A lone arginine stands out in this site, the only basic residue among aspartates, glutamates and a few aliphatic side chains. It belongs to the target, an (S)-ureidoglycine aminohydrolase cupin domain-containing protein from Microbacteriaceae, possibly represented here by a single domain. The binder is a nanobody of 118 residues.

Target sequence: MTAVEGLDPVVALAVDVPLDAVQVDDVLDGEPATGTVVLGEFDGREYGVWEITPGAMSDVENDEFFVVVAGAGSVEFLDDEVVVHLVPGSVMTLSAGARTIWTVTQTLRKVWMAT

Starting nanobody: QVQLVESGGGLVRPGGSLRLSCAASGSIFGLYFMGWYRQAPGKQRELVARITSSGSTNYADSVKGRFTISRDNAKNAVYLQMNSLKPEDTAVYYCNALLLDRRLTQYWGQGTQVTVSS

Folding the sequences together gives this model.
């Protein structure tokens, strides 16, 4: 396919996301693996695809906007004592420094943009 | 640093009960949850139960209704009451704690053996 730059959409579900095991110090259950692919930048902000396989891990977040495109799980925000359940189509933001636990039941993929 | 010390493991017949204890010491300000994991030979370590400082609990499906986790915040201790024990519960049980610090640091005990055998 002869591409016109900037006019060829990426199919988020078709992106090959190489996965690495979550570091043992961050694992809370199972053997989750994660990966990130940066697809580009818009107005100086990186965007891409992130994937996590079933299990649970702790994390400290960066500023980000995301849309879930596949999978299922939840994110607990430890400072707020809130659990958010995620399904395909879920849209939300993450604030830098937020302390979280991701619990994933079906391999979850999100499209994200740094903010 | 946080140190976790388990006690209460042992040998018990099927259908019996045991109570595990874990005490945290050291730099324990900000402990978010404490809990128990177990690992049988040749198997992955798995969550058994955990409890937050506010008392919220989470149990593995395999132990619901048989095990009860409790916490004494004044003593920084967590307890696991294990009833109706089965041979499948045989494992090394590890106390675990998560500190609500900048990196969400986890701490682990050395483990205590639980053996359920006729």
């Amino acid at each position: 396919m002869t591409a016109v730059e900037g006019l060829d959409p990426v199919v988020a579900l078709a992106v090959d996301v190489p996965l690495d095991a979550v570091q043992v110090d961050d694992v809370l259950d199972g053997e989750p693996a994660t990966g990130t692919v940066v697809l580009g930048e818009f107005d100086g902000r990186e965007y891409g695809v992130w994937e996590i396989t079933p299990g649970a891990m702790s994390d400290v977040e960066n500023d980000e906007f995301f849309v879930v495109v596949a999978g299922a799980g939840s994110v607990e925000f430890l400072d707020d004592e809130v659990v958010v359940h995620l399904v395909p189509g879920s849209v939300m933001t993450l604030s830098a420094g937020a302390r979280t636990i991701w619990t994933v039941t079906q391999t979850l993929r999100k499209v994200w943009m740094a903010t | 640093q946080v140190q976790l010390v388990e006690s209460g493991g042992g040998l018990v017949r099927p259908g019996g009960s045991l109570r595990l204890s874990c005490a945290a010491s050291g730099s324990i300000f900000g402990l978010y949850f404490m809990g128990w994991y177990r690992q049988a030979p040749g198997k992955q370590r798995e969550l058994v139960a955990r409890i937050t400082s506010s008392g919220s609990t989470n149990y593995a499906d395999s132990v619901k209704g048989r095990f009860t986790i409790s916490r004494d915040n004044a003593k920084n201790a967590v307890y696991l009451q294990m009833n109706s024990l089965k041979p499948e519960d045989t494992a090394v049980y590890y106390c675990n704690a998560l500190l609500l610090d900048r990196r969400l640091t986890q701490y682990w005990g050395q483990g205590t053996q639980v053996t359920v055998s006729s």

Every structure and binding effect described here is a computational prediction, not a measurement. Residues are numbered sequentially along each chain, with no antibody numbering scheme.

In the starting model, the binder's CDR3 meets the target's arginine, R99, and nearby V60 and L78. The binder's CDR1 reaches target E76 and L78, while its framework lies against the target loop bearing L28 and E31. Each candidate is made from the best design so far and compared with it.

## Candidate 1: F29S

Computed against the starting design, F29S in CDR1 is positive for binding. Neither the phenylalanine nor the serine holds a steady contact with the target, so the contacts do not explain the gain. A small polar residue may suit the loop's conformation better. F29S is carried forward.

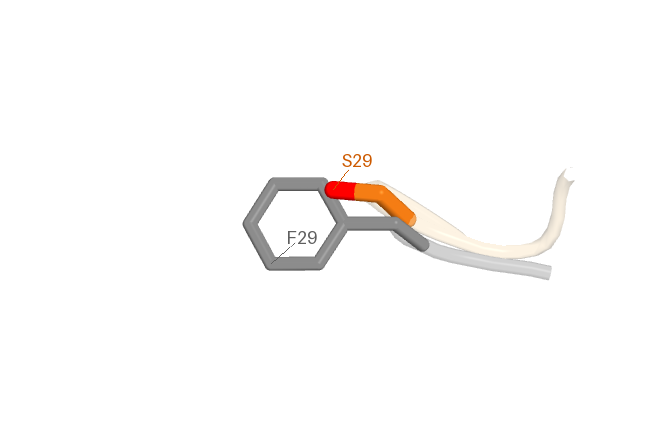
F29S is shown with the old side chain gray and the new one orange; target residues, blue in these close-ups, are too distant to appear here. These views use one predicted model apiece and draw its polar contacts as dashes; the discussion ignores those that don't recur across predictions.

## Candidate 2: S56T

Consider S56T in CDR2, which leaves predicted affinity about where it was. Threonine keeps the hydroxyl and adds a methyl group, but neither residue engages the target steadily. The serine stays.

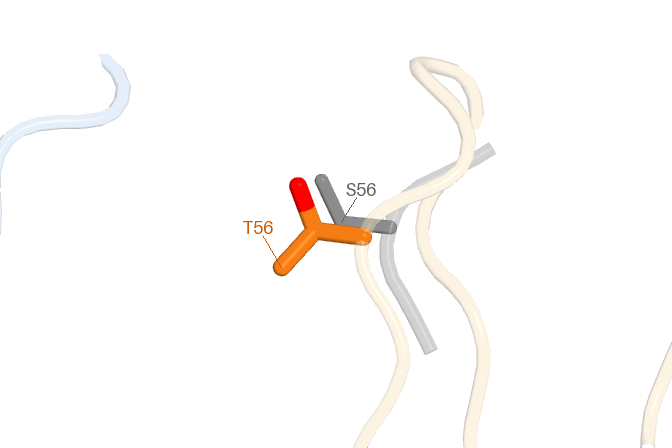
S56T is shown with no target residue close enough to draw.

## Candidate 3: D101K

D101K in CDR3 is predicted to make the nanobody bind far worse. The aspartate's backbone hydrogen-bonds to target R99, whereas the lysine variant cannot be placed on the target with confidence. Lysine has the same backbone atoms, so the likelier cause is a positive charge beside the arginine or a change in loop shape.

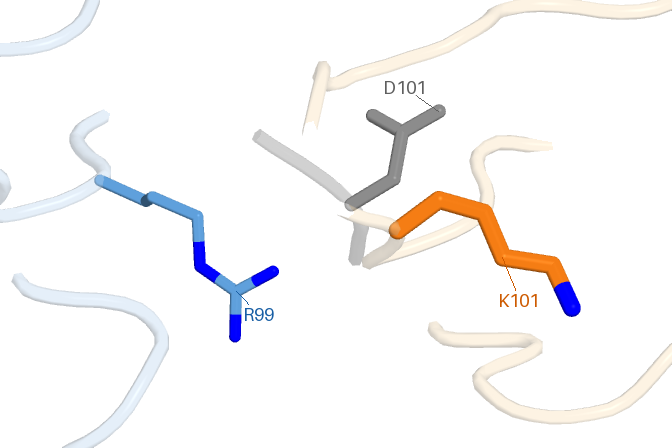
D101K is shown with target R99.

## Candidate 4: L104W

For the CDR3 variant L104W, modelled binding deteriorates sharply. The leucine packs against target S58, V60, L78 and R99, and no reliable binding geometry emerges with tryptophan. A rigid double ring is probably too bulky for a space bounded by so many neighbors.

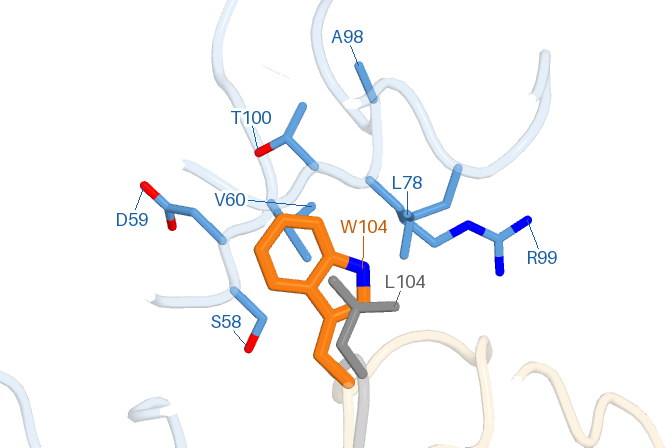
L104W is overlaid on the earlier design's pose, with target S58, D59, V60, L78, A98, R99 and T100.

## Candidate 5: S54F and D101L

The predicted effect of S54F in CDR2 together with D101L in CDR3 is strongly detrimental. Beforehand, the serine hydrogen-bonds to target E81 and the aspartate's backbone to target R99; afterward, the arrangement of the complex is uncertain. Both substitutions put hydrophobic groups near charged partners, and either could be responsible.

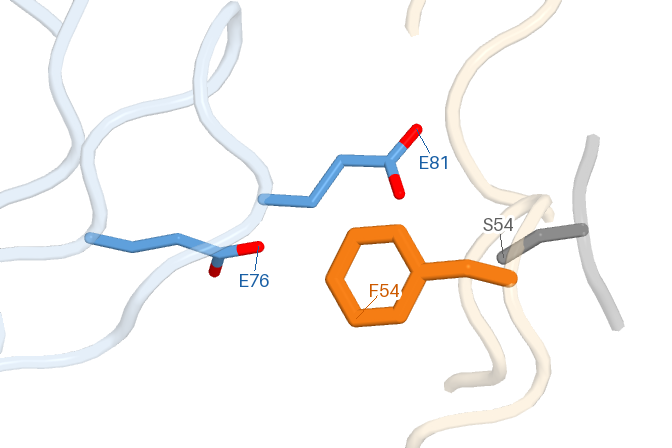
S54F is shown with target E76 and E81.

## Candidate 6: Y32H

Y32H in CDR1 computes as strongly negative for binding. The tyrosine hydrogen-bonds to target E76 and rests against target L78, and the shorter histidine keeps only the L78 contact. The missing bond is the visible difference, although that alone does not establish it as the cause.

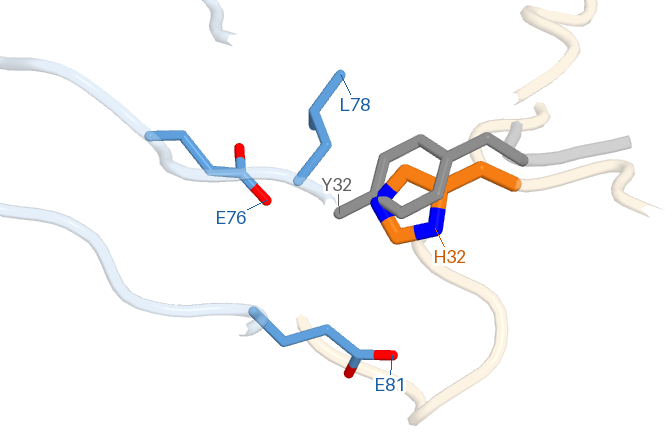
Y32H is shown with target E76, L78 and E81.

## Candidate 7: Q106F

With Q106F in CDR3, predicted affinity is greatly lowered. The glutamine hydrogen-bonds to the backbone of target D25 and V27 and lies against L28. Phenylalanine touches target D26, V27, L28 and S58, and binder L104 gains a backbone hydrogen bond to S58. The ring cannot replace the amide's hydrogen bonds, however, and broader packing apparently does not compensate for leaving target backbone groups without that partner.

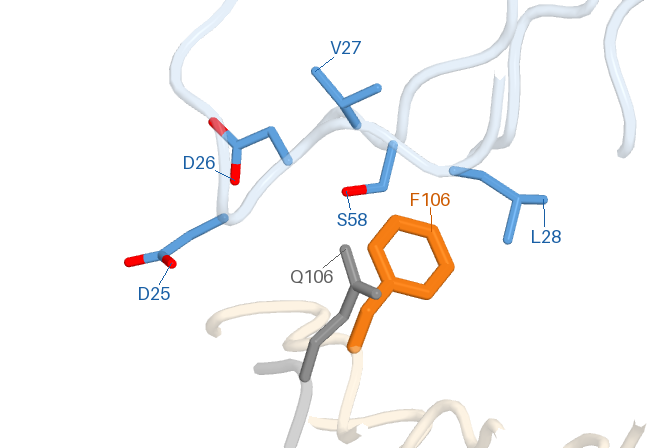
Q106F is shown with target D25, D26, V27, L28 and S58.

## Candidate 8: G30D and Y32M

G30D and Y32M, both in CDR1, are predicted to make the nanobody bind better. Binder position 30 has no steady target contact before or after, and the methionine gives up the tyrosine's contacts with target E76 and L78. The bond from position 32 to E76 is therefore dispensable, at least in this combination.

The interface shifts elsewhere. Binder F33 now packs against target L78, binder Q44 meets target G30, and binder R45 hydrogen-bonds to the backbone of target V27. Binder Y37 and Q106 lose their bonds to the backbone of target L28 and V27, respectively, and binder L100 stops packing against target R99. The gain may come from this reseating, but neither substitution can be credited alone. Both are carried forward.

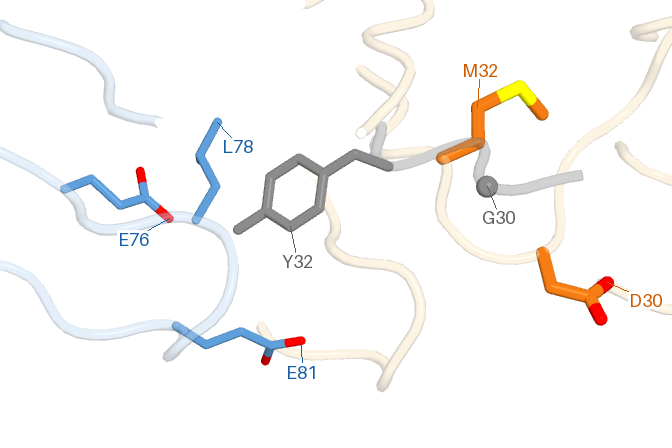
Y32M and G30D are shown with target E76, L78 and E81.

## Candidate 9: L100N

For the CDR3 variant L100N, expected binding falls steeply. The leucine packs against target L78 and hydrogen-bonds to R99 through its backbone. Asparagine makes a hydrogen bond to R99 but loses the packing, which suggests that L78 needs a nonpolar partner here.

Farther away, binder Q44 loses its contact with target G30, and binder R45 exchanges its bonds to target V27 and G30 for one to D29. Binder S56 comes to rest against target E81.

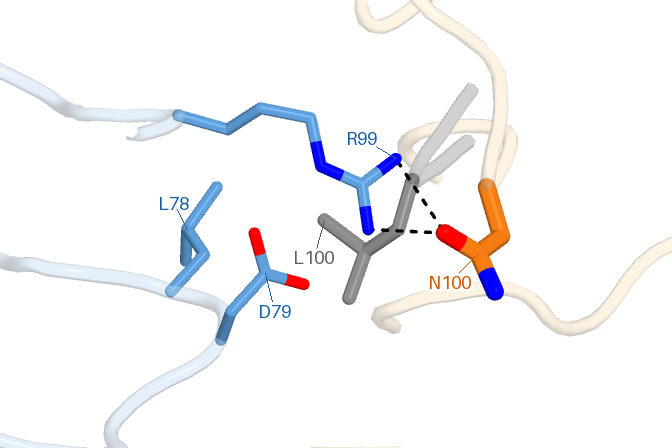
L100N is shown with target L78, D79 and R99.

## Candidate 10: D101S and L104M

The computed effect of D101S with L104M, both in CDR3, is highly unfavorable. In the best design so far, the aspartate's backbone bonds to target R99, and the leucine nestles among target S58, D59, V60, L78 and R99. The variant has no dependable placement. Serine removes a charge and methionine replaces a branched side chain with a flexible one, and their effects cannot be separated.

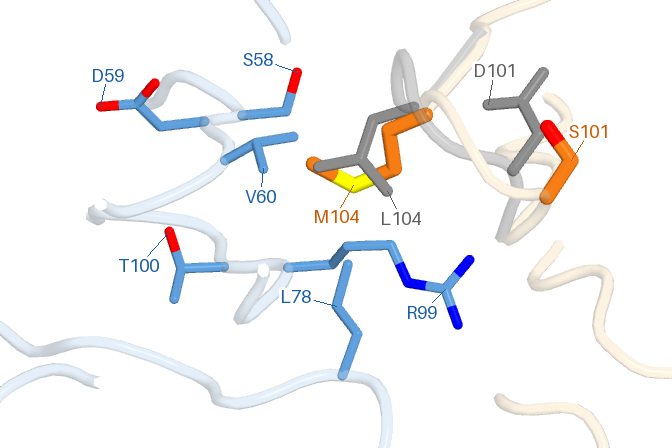
L104M and D101S are shown with target S58, D59, V60, L78, R99 and T100.

## Candidate 11: D101R

Against the best design so far, D101R in CDR3 is strongly negative for predicted binding. The complex, previously linked here by a backbone hydrogen bond to target R99, is no longer modelled with confidence. As with lysine, a long cation replaces a short anion. Although the site is acidic overall, the local charge of R99 may matter more at this position.

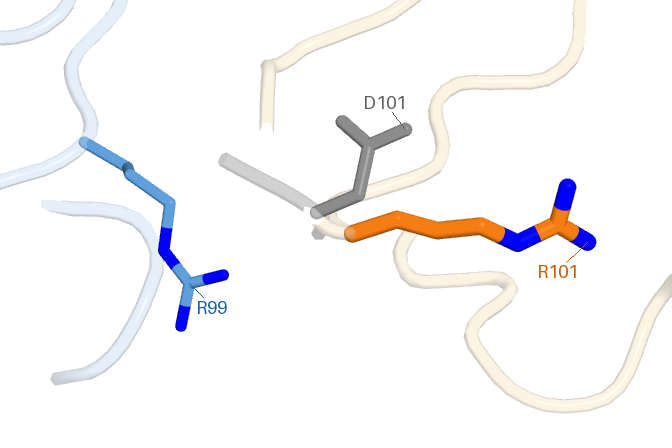
D101R is overlaid on the earlier design's pose, with target R99.

## Candidate 12: L104N

Consider L104N in CDR3, for which computed affinity is much lower. The leucine's packing around target V60, L78 and R99 gives way to an uncertain pose. Asparagine is near leucine in size but polar, and burying an amide against aliphatic groups is costly. Together with the tryptophan result, this suggests that both size and hydrophobicity count.

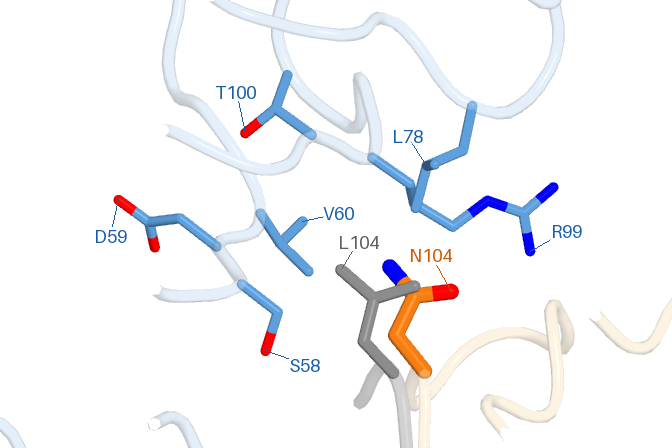
L104N is overlaid on the earlier design's pose, with target S58, D59, V60, L78, R99 and T100.

## Candidate 13: L100S and Q106L

L100S and Q106L in CDR3 are predicted to make the nanobody bind far worse. The original leucine contacts target L78 and R99, while the glutamine bonds to the backbone of target D25 and packs against L28. The variant yields no trustworthy pose. Losing either the nonpolar cover for L78 or the hydrogen-bonding amide could account for this.

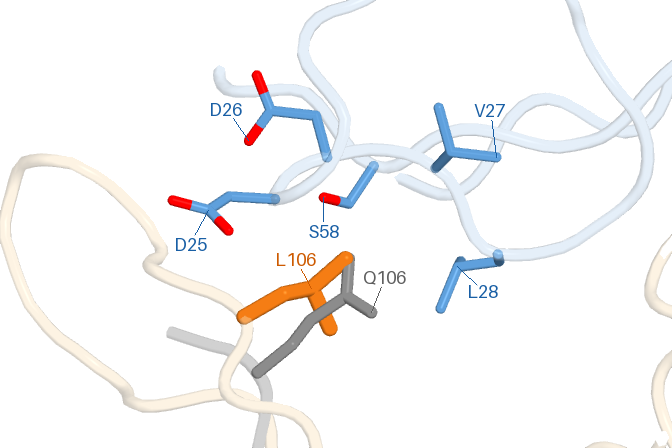
Q106L is shown with target D25, D26, V27, L28 and S58.

## Candidate 14: L98A and L104T

For the variant combining L98A and L104T in CDR3, modelled binding deteriorates severely. Binder L98 packs against target I101, and binder L104 against the cluster around target V60. With both shortened, the nanobody's position is unresolved. Reduced hydrophobic contact is a plausible cause, though the pair does not reveal how much L98 matters alone.

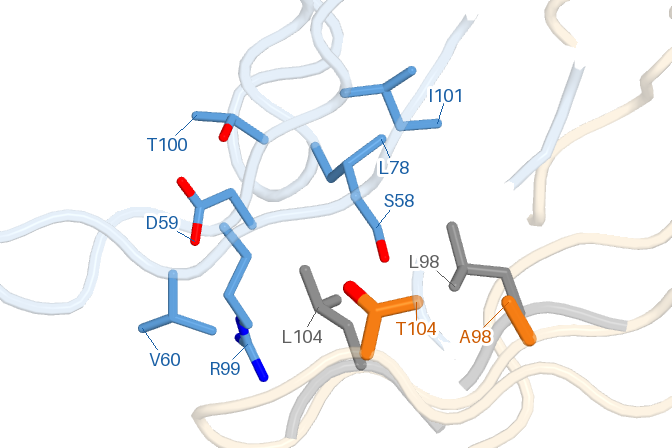
L104T and L98A are overlaid on the earlier design's pose, with target S58, D59, V60, L78, R99, T100 and I101.

## Candidate 15: T52P

The predicted effect of T52P in CDR2 is strongly detrimental. Threonine both packs against target E81 and hydrogen-bonds to it; proline, which has no donor, keeps only the packing. In the framework, binder R45 and L47 also lose bonds to target L28 and D29, respectively. The missing hydroxyl probably matters, and proline may distort the backbone as well.

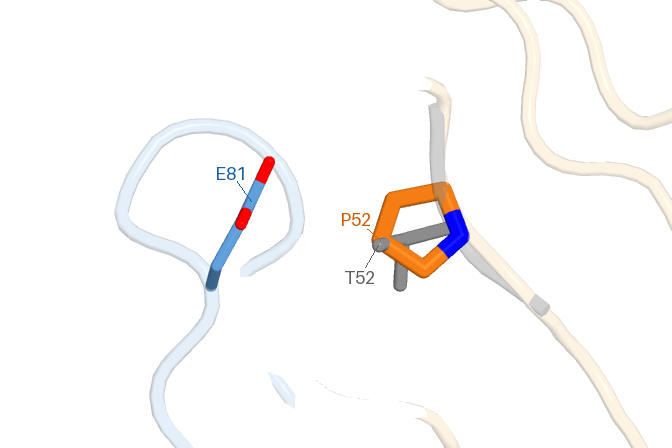
T52P is shown with target E81.

## Candidate 16: L100F

L100F in CDR3 computes as sharply negative for binding. Leucine's contacts with target L78 and R99 give way to a complex that cannot be confidently modelled. Since phenylalanine is also nonpolar, hydrophobicity alone seems insufficient, and the position probably calls for leucine's size and shape.

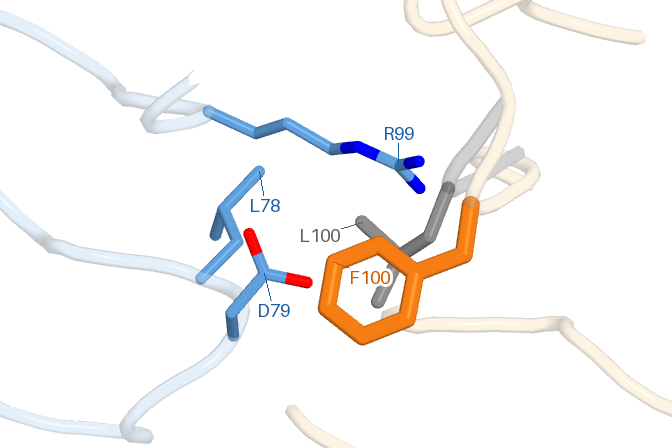
L100F is shown with target L78, D79 and R99.

## Candidate 17: T52A

With T52A in CDR2, expected affinity is greatly lowered. Alanine only grazes target E81, where threonine both packs and hydrogen-bonds. Binder L100 gains packing against target D79 and R99, while binder L98 loses target I101. Alanine lacks proline's backbone constraint, so the shared loss of the hydroxyl bond to E81 is the simplest reading of both results.

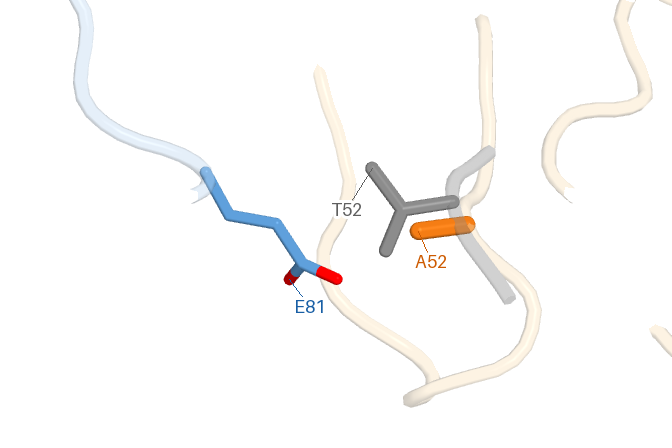
T52A is shown with target E81.

## Candidate 18: S56K

S56K in CDR2 is predicted to make the nanobody bind better. Serine scarcely reaches target E81, whereas lysine hydrogen-bonds to that residue's backbone. Length probably supplies what the earlier threonine could not, and a positive charge may suit the acidic surroundings, although no salt bridge is seen. S56K is carried forward.

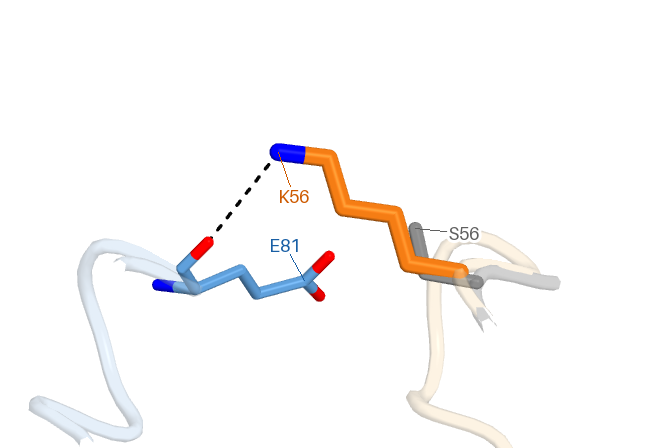
S56K is shown with target E81.

## Candidate 19: F33M

For the CDR1 variant F33M, predicted binding deteriorates greatly. Phenylalanine packs against target L78 and E81, while methionine touches target I101 instead. Binder T52 loses its bond and packing to E81, and binder L98 loses I101, although binder L100 gains packing against target R99. The flat, rigid ring may both cover L78 and help hold CDR2 against E81.

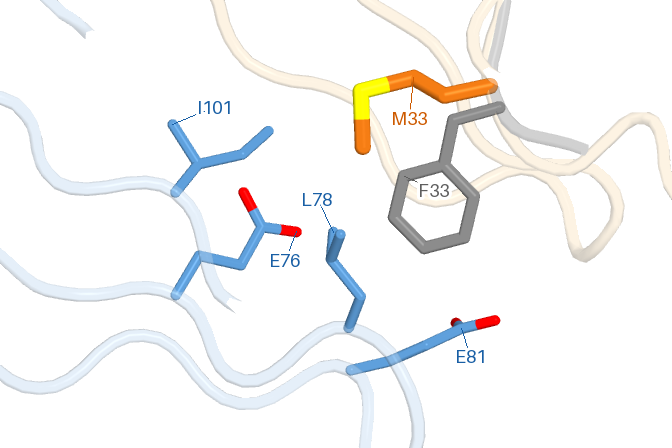
F33M is shown with target E76, L78, E81 and I101.

## What the predictions favor

The best design overall is candidate 18, which carries F29S, G30D, Y32M and S56K. It is predicted to bind far better than the starting nanobody, and its interface is modelled with confidence.

Final nanobody: QVQLVESGGGLVRPGGSLRLSCAASGSISDLMFMGWYRQAPGKQRELVARITSSGKTNYADSVKGRFTISRDNAKNAVYLQMNSLKPEDTAVYYCNALLLDRRLTQYWGQGTQVTVSS

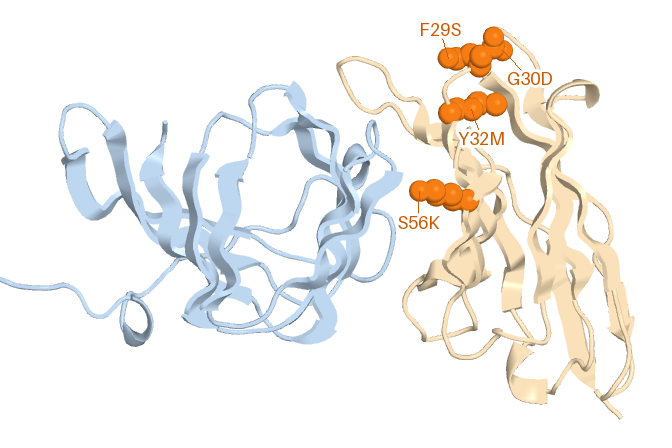
The final complex shows the target in pale blue and the binder in pale orange, with side chains that differ from the start as orange spheres.

Around target V60, L78 and R99, the predictions favor leucines at binder positions 100 and 104, where both polar and aromatic replacements fare poorly. They favor phenylalanine at binder 33, against target L78 and E81, and aspartate at binder 101, beside R99.

At target E81 they favor hydrogen-bond donors: threonine at binder 52, supported by S53 and S54, and a lysine at 56 long enough to reach the backbone. Glutamine at binder 106 provides a similar link to the backbone of target D25.

Other contacts appear in the final model without being tested singly. Binder R50 and R103 form salt bridges with target E76 and D26, respectively, and binder L98 packs against target I101. Framework residues Y37, Q44, R45, L47 and W108 hold the target loop from V27 to E31. Binder positions 29, 30 and 32 can change favorably without steady contacts of their own.

The predictions argue against placing a positive charge at binder 101, altering the size or polarity of the leucines at 100 and 104, and trading the hydrogen bonds at 52 or 106 for nonpolar contact.